# Minibinder variants against a Hyphomicrobiales universal stress protein

The target was a universal stress protein from Hyphomicrobiales.

Target sequence: MYAHILVATDGSELASRALDHALGLAKALGSAVTIVTVTEPTAVLGGGYATVAGTAFDPIPELIEAQETAAKELLAKAQAAASAAGVSAKTVYVNDSFPADGIISTANSVGADLIVMGSHGRRGLGRLLLGSQTNNVLAHTAIPVLVTR

Starting binder: QNFKYKAKAYLYDTDGDGEIDTILFWNEDDDVPPDFVLVRPKKGEEEIFEALRQLFIDDGFEVEVEKIN

Modelled complex:
Amino acid sequence: MYAHILVATDGSELASRALDHALGLAKALGSAVTIVTVTEPTAVLGGGYATVAGTAFDPIPELIEAQETAAKELLAKAQAAASAAGVSAKTVYVNDSFPADGIISTANSVGADLIVMGSHGRRGLGRLLLGSQTNNVLAHTAIPVLVTR
Amino acid sequence: QNFKYKAKAYLYDTDGDGEIDTILFWNEDDDVPPDFVLVRPKKGEEEIFEALRQLFIDDGFEVEVEKIN
């Protein structure tokens, strides 16, 4: 049985459609839902200088706060969409790993038995061309993955 | 029931082990990317397959099903 669905979102239209599909499945299956968003570590996003000090003079506290605020607003919108669909969902913000790692780790931590995520829906070589995060998730977990467009 | 649109669902066993490992759904024109791709469903994948099929039916699609060996 699919008792717990994890849906990954980055706030894109593709991710919003993936969320809508996950909510429809959760209603049909009677599943719990966790909505996760992952931001890369600040050092990677800042081109390396964002963590130069790592001391009392750390130049990135405002960047960290802005990322948290944006992530919380994104998750609040996603949770509102879940509520409007009649689905109770929890949200998770991950800021200490790369996206695929954060998605897989969260899925394992909450006991998800289905991962839902969007794709880059372009045909290449006669097949669906998946984004790098989607490919990394598929390559590194045995949890069933639903890729939506 | 009277459907306006058609969709296709394909069930694949891509590694030949006798277990379905990929399920695709899309509208009747298979020149576009699939709407859903499910990778490595659990044993007893019928429950999630029917839930996905019902989402298409609720949108007005008749779903044709084909197993691919």

All structures and outcomes were computed, not measured, with each effect judged by comparing the scores of predicted interfaces.

## The binder's helix and pairing strand

Trial 1 changed I to V at position 48 and L to F at position 52, both in the binder's helix. I48 had packed against target Y2 and L114, and L52 against target L25 and L146. By the score, the variant was far inferior to the incumbent, the starting design. It could not be placed confidently, perhaps because shrinking one side chain while enlarging the other spoiled a close hydrophobic fit.

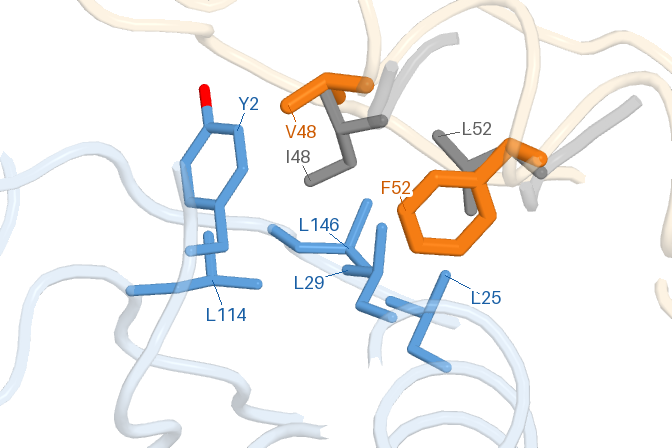
I to V at position 48 and L to F at position 52 on the incumbent's pose, with old side chains gray, new ones orange, and target Y2, L25, L114 and L146 blue. Here and below, any dashes link polar atoms that lie close in one sampled model; the text counts only contacts that most of the models share.

Trial 2 paired L to F at position 52 with R to H at position 40, a loop arginine that had hydrogen-bonded to the backbone of target L138 and T141. The result was far inferior, with no reliable binding mode. Histidine lacks arginine's reach, although the phenylalanine could also have been responsible.

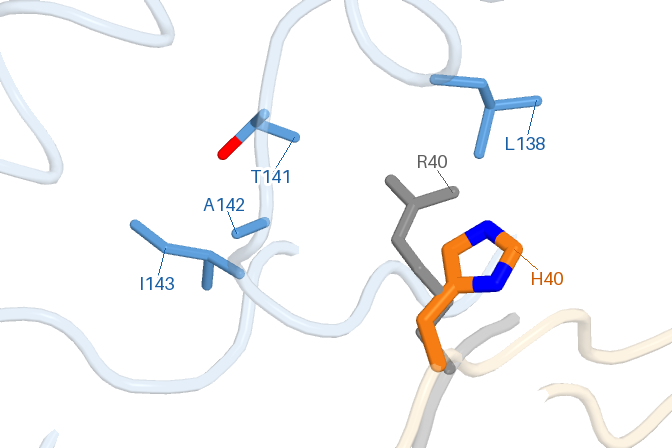
R to H at position 40, beside target L138, T141, A142 and I143.

Trial 3 made three mutations: F to T at position 36, L to M at position 38 and E to Y at position 47. On the binder's third strand, F36 had contacted target H21, L146 and T148, and L38 target L146; the helical E47 had met target L29. This design scored as far inferior, and its placement was uncertain. Losing the aromatic ring was one plausible cause.

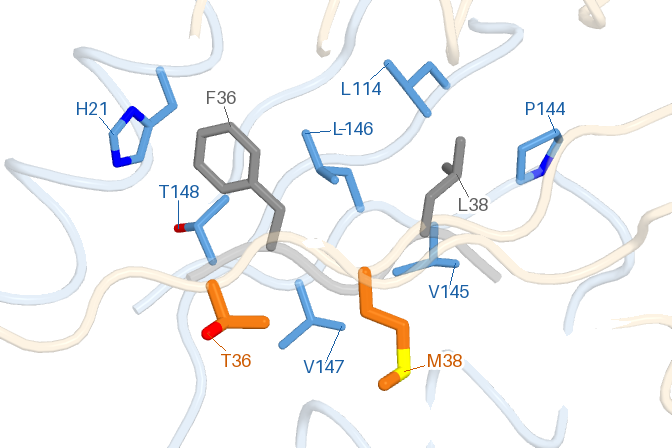
F to T at position 36 and L to M at position 38, overlaid on the incumbent's pose near target H21, L146 and T148.

Trial 4 combined V to I at position 32, P to I at position 34 and L to A at position 38. V32 and P34 had only grazed the target around R149, whereas L38 had rested on target L146. The score rated the combination far inferior. No dependable pose emerged, possibly because alanine left that hydrophobic patch poorly covered.

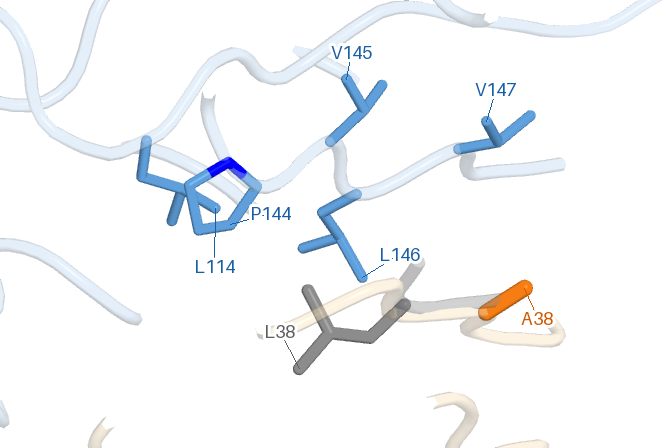
L to A at position 38, laid onto the incumbent's pose by target L114, P144 and L146.

Trial 5 changed D to A at position 31, which had no stable target contact, and L to Y at position 52, which had sat against target L25 and L146. It was far inferior and gave no trustworthy complex. Every aromatic substitution at 52 had accompanied a large loss, suggesting limited room, though none was tested alone.

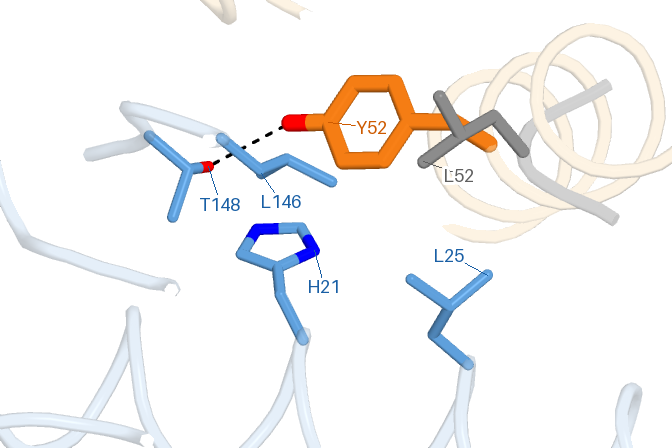
L to Y at position 52, with target H21, L25, L146 and T148.

## The flanking loops and nearby packing

Trial 6 introduced P to Q at position 33 and I to L at position 48. P33 had touched target L128 and R149, its backbone hydrogen-bonding to the latter, and I48 had met target Y2 and L114. The score was essentially level, so the incumbent stayed. Q33 still packed against target R149, and binder P34 took over the hydrogen bond. L48 kept both partners and added target L25, while binder K42 lost its packing on target D113. These small shifts apparently balanced out.

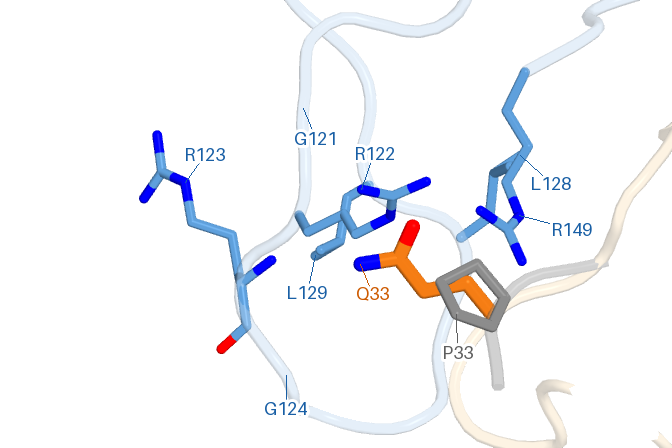
P to Q at position 33, near target R122, L128 and R149.

Trial 7 changed K to R at position 42 and A to P at position 51. K42 had hydrogen-bonded to target M1 and Y2 and formed a salt bridge with target D113; A51 had touched target L29. The pair proved inferior by the score and lacked a convincing pose. Since arginine keeps the charge, a helix-disrupting proline was the likelier cause.

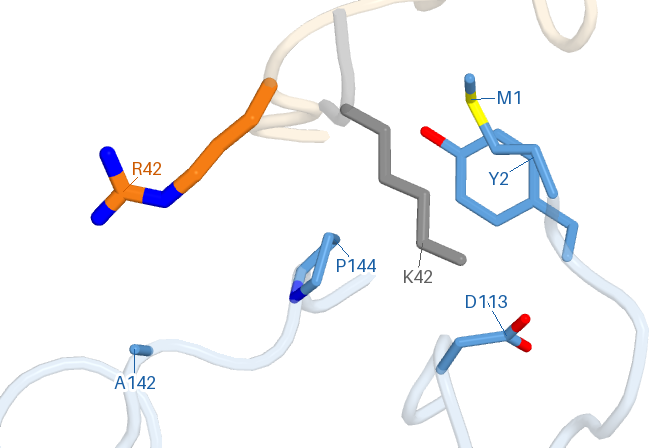
K to R at position 42, beside target M1, Y2 and D113.

In trial 8, K to M at position 42 came with I to V at position 48, altering two residues that had packed against target Y2. The variant was inferior, and the prediction left its position unsettled. Methionine cannot form the salt bridge to target D113 and valine fills less space, so either could have contributed.

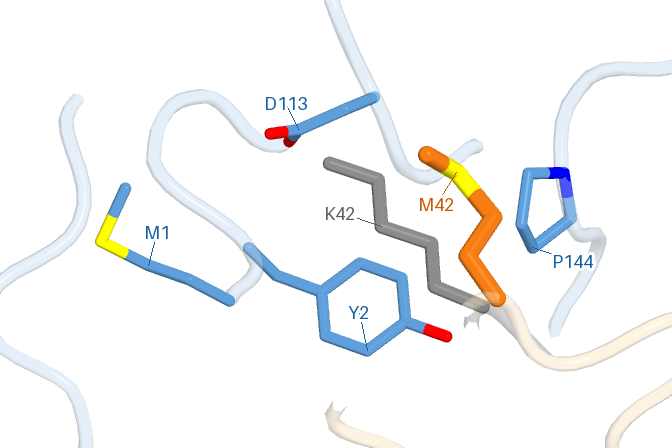
K to M at position 42, with target M1, Y2, D113 and P144.

Trial 9 comprised D to K at position 31, F to D at position 36 and E to F at position 47. D31 had lacked a steady partner, F36 had covered target H21, L146 and T148, and E47 had touched target L29. A far inferior score followed, without a credible pose. Putting a carboxylate where a ring had packed was probably costly, though that mutation was not isolated.

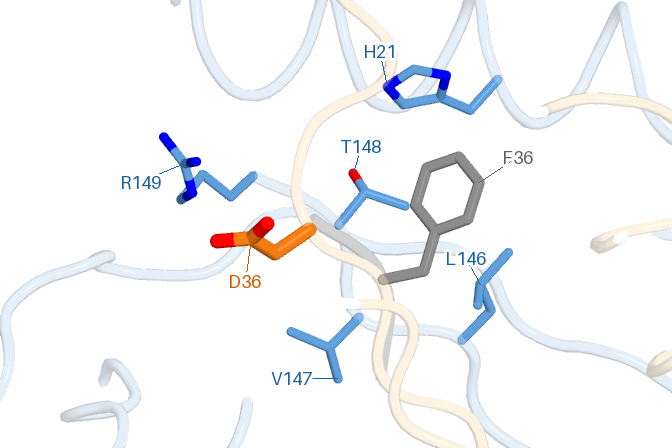
F to D at position 36, superimposed on the incumbent's pose near target H21, L146 and T148.

Trial 10 changed P to R at position 33, previously against target L128 and R149, and I to F at position 48, previously against target Y2 and L114. It came out inferior, with no confident placement. Arginine may have been repelled by target R149, or phenylalanine may have crowded a site that had accepted leucine.

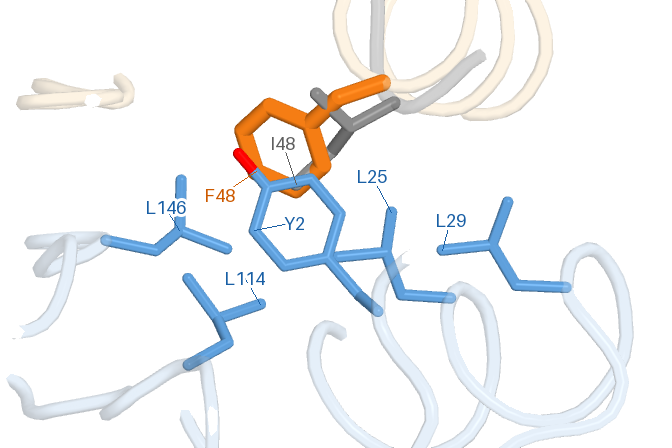
I to F at position 48, among target Y2, L25, L29 and L114.

## The binder's sheet and the target's arginine-rich loop

Trial 11 made D to E at position 30, V to L at position 37 and D to E at position 59. Only V37 had held a steady contact, a backbone hydrogen bond with target V147. Superior by the score, this design became the incumbent. L37 kept that bond, E30 packed against target R122 and hydrogen-bonded through its backbone to target R149, and E59 found no lasting partner. Binder W26 gained packing on target G126, R127 and L128, while binder P33 lost its hydrogen bond. Broader contact in this region may have explained the gain, which could not be assigned to one mutation.

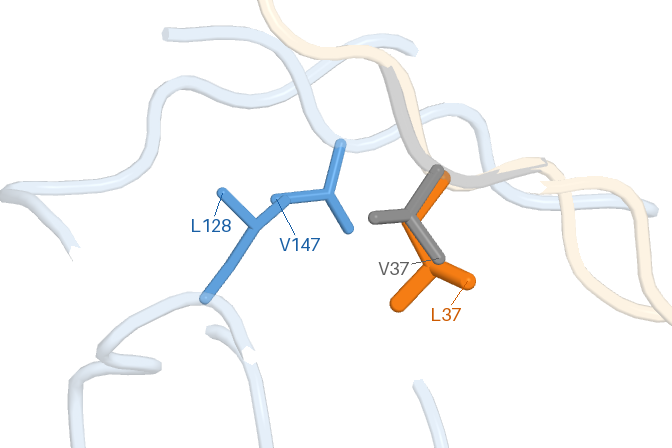
V to L at position 37, with target L128 and V147.

Trial 12 tried L to S at position 24, V to W at position 32 and R to W at position 40. L24 had packed against target G126, V32 had brushed target R149, and R40 had bonded to the backbone of target L138, T141 and I143. The variant was far inferior to the new incumbent. S24 and W32 made no stable contacts, and W40 only skimmed target P144. Losing arginine's hydrogen bonds probably mattered.

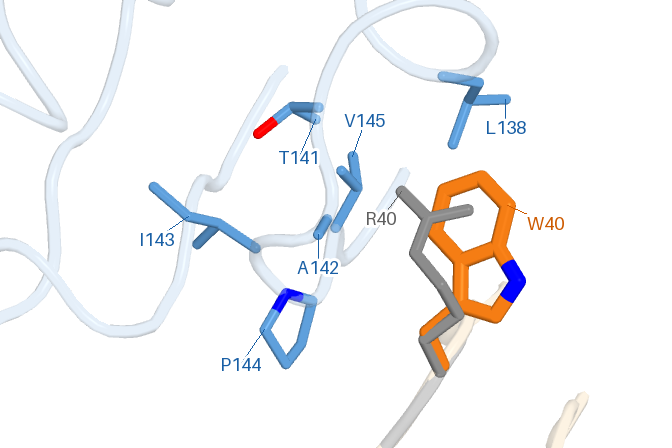
R to W at position 40, near target L138, T141, I143 and P144.

Trial 13 changed W to Q at position 26, P to H at position 34 and D to G at position 35. W26 had lain across target R122 and L125 through L128, and P34 had grazed target H21 and R149. D35 had formed salt bridges with target R122 and R149 and paired with the latter's backbone. The score was far inferior and the pose unresolved. Glycine removed a complementary charge and may have loosened the strand.

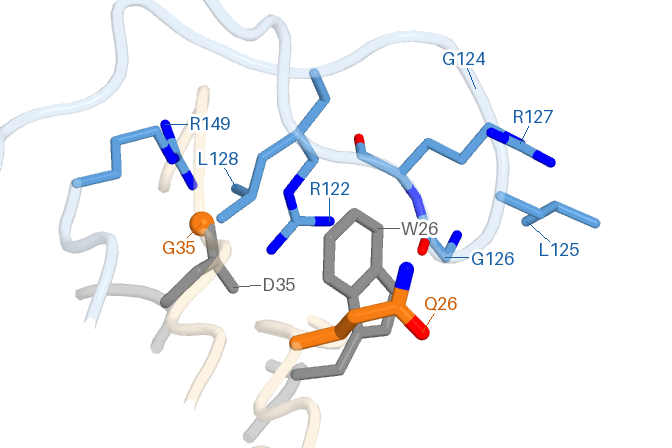
W to Q at position 26 and D to G at position 35, placed on the incumbent's pose with target R122, L128 and R149.

Trial 14 joined L to A at position 38 with E to W at position 47, replacing residues that had touched target L146 and L29, respectively. It ranked as far inferior and could not be positioned reliably. This echoed trial 4 and suggested a need for bulk at 38, although every replacement of E47 had also accompanied a large loss.

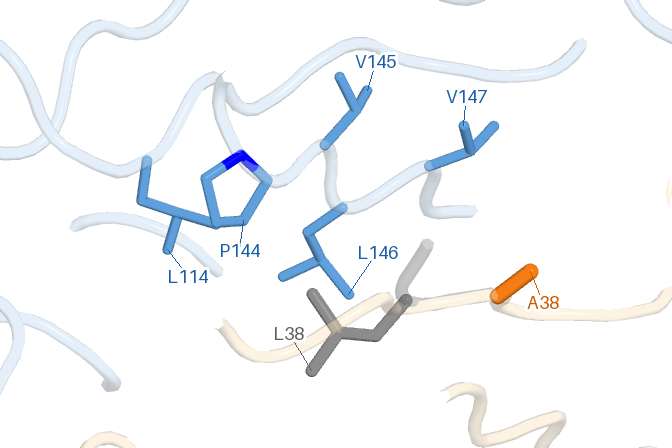
L to A at position 38, shown on the incumbent's pose beside target L114 and L146.

Trial 15 brought W to E at position 26 and P to K at position 34. W26 had covered target R122 and L125 through L128, while P34 had made only glancing contact with target H21 and R149. The pair was superior by the score and was carried forward. K34 hydrogen-bonded to target H21, E26 merely brushed the target loop, and binder P33 stopped packing on target R149. The new bond, or an acidic residue near the target's arginines, may have outweighed the lost packing.

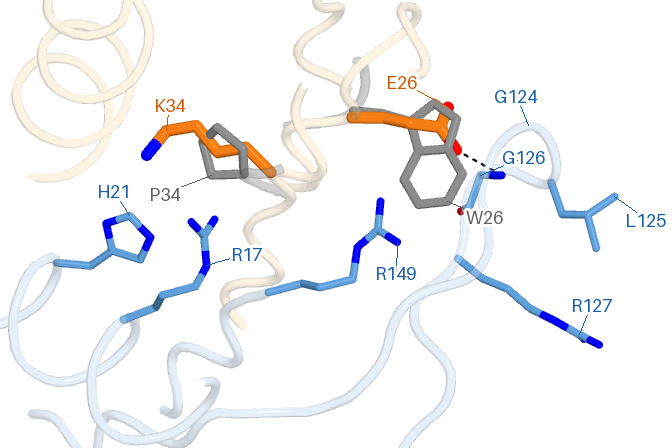
W to E at position 26 and P to K at position 34, with target R17, H21, G126 and R127.

Trial 16 changed N to S at position 27 and E to S at position 30. N27 had lightly touched target R123, and E30 had packed against it. The score judged this variant superior, making it the incumbent. Neither serine contacted the target steadily, so local contacts did not explain the gain. Elsewhere, binder E59 formed a possibly helpful salt bridge with target R17, though binder K34 also came near that like charge.

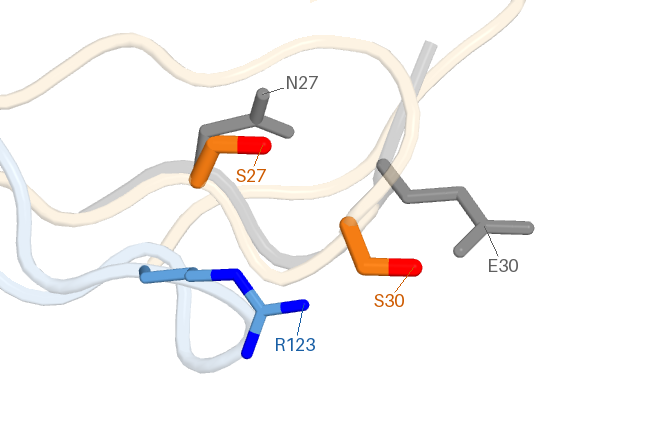
N to S at position 27 and E to S at position 30, beside target R123.

## The pairing strand and its ends

Trial 17 made D to N at position 35 and F to G at position 36. D35 had touched target L128 and formed a salt bridge with target R149; F36 had packed against target H21, L146 and T148. The outcome was far inferior. N35 preserved the backbone pairing with target R149 but not the salt bridge, and G36 scarcely reached the target. Backbone pairing apparently could not make up for the missing side-chain interactions.

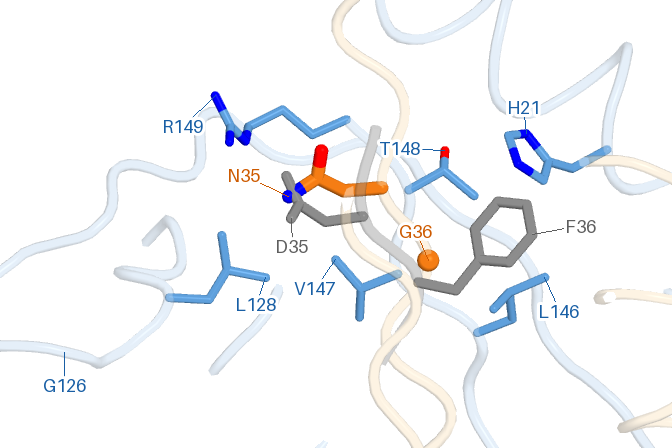
D to N at position 35 and F to G at position 36, with target H21, L146, T148 and R149.

Trial 18 combined K to P at position 34, where lysine had bonded to target H21, with G to D at position 60, a loop site without steady contact. By the score it was far inferior. P34 only packed against target H21, and binder F36 and I48 lost their contacts with target H21 and L29, respectively. Earlier incumbents had tolerated proline here, so strain from replacing the loop glycine may have added to the cost of the lost bond.

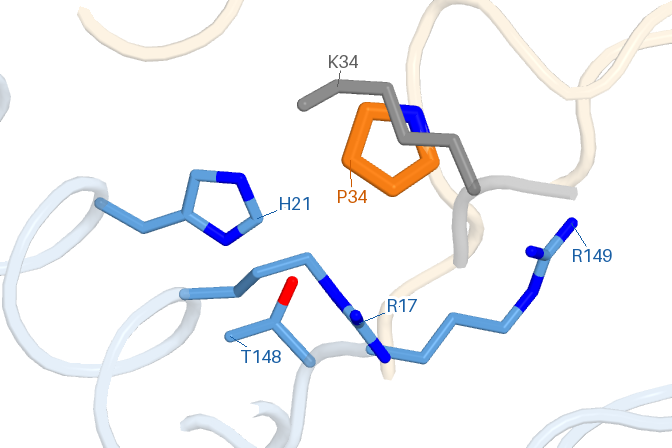
K to P at position 34, near target R17, H21 and R149.

Trial 19 changed F to L at position 36 and R to Y at position 40. F36 had contacted target H21, L146 and T148, and R40 had bonded to the backbone of target L138, T141, A142 and I143. This variant scored as far inferior. L36 kept target H21 and T148 but lost L146, while Y40 made only faint contacts. Tyrosine probably could not replace a group that donates several hydrogen bonds, though the smaller residue at 36 may have shared the blame.

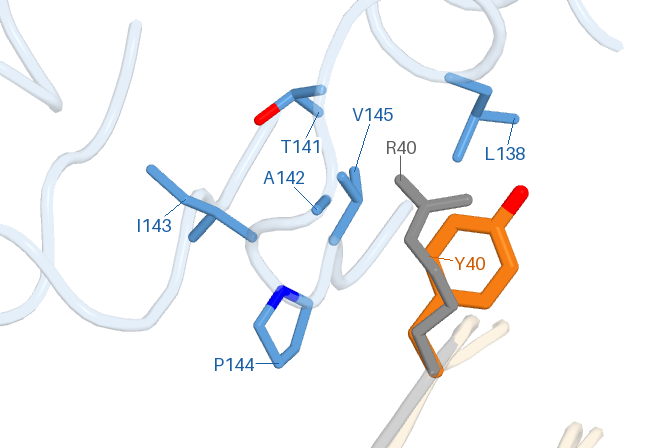
R to Y at position 40, beside target L138, T141, I143 and P144.

## The whole interface

The best design came from trial 16 and was far superior to the start by the score, with a confidently predicted interface. It differed from the start in carrying E26, S27, S30, K34, L37 and E59.

Best binder: QNFKYKAKAYLYDTDGDGEIDTILFESEDSDVPKDFLLVRPKKGEEEIFEALRQLFIDEGFEVEVEKIN

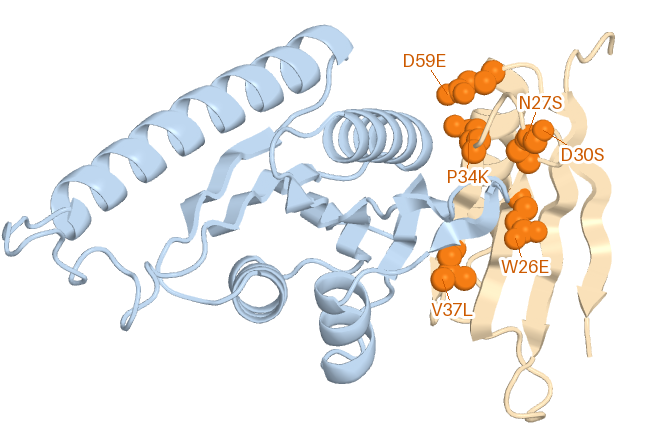
The whole final complex, with the target pale blue, the binder pale orange and side chains that differ from the start as orange spheres.

The predictions favored a binder strand whose positions 35, 37 and 39 paired with the backbone of target R149, V147 and V145. Hydrophobic packing surrounded this pairing: an aromatic F36 and an aliphatic L38 on target L146, L37 on target L128 and L130, and V39 on target L138. The binder's helix added aliphatic I48, L52 and L55 over target Y2, L25 and L29.

At the edges, the favored residues were an acidic D35 for target R149, R40 for the target backbone around T141, and a basic K42 for target D113. K34 by target H21 and E59 by target R17 also featured in the superior designs, which did not require tryptophan at 26.

The predictions disfavored variants with aromatics at binder positions 40, 47, 48 or 52, smaller side chains at 36, 38 or 48, lost charge at 35 or 42, proline in the helix, or aspartate at 60. Because mutations always came in groups, each of these preferences remained an inference.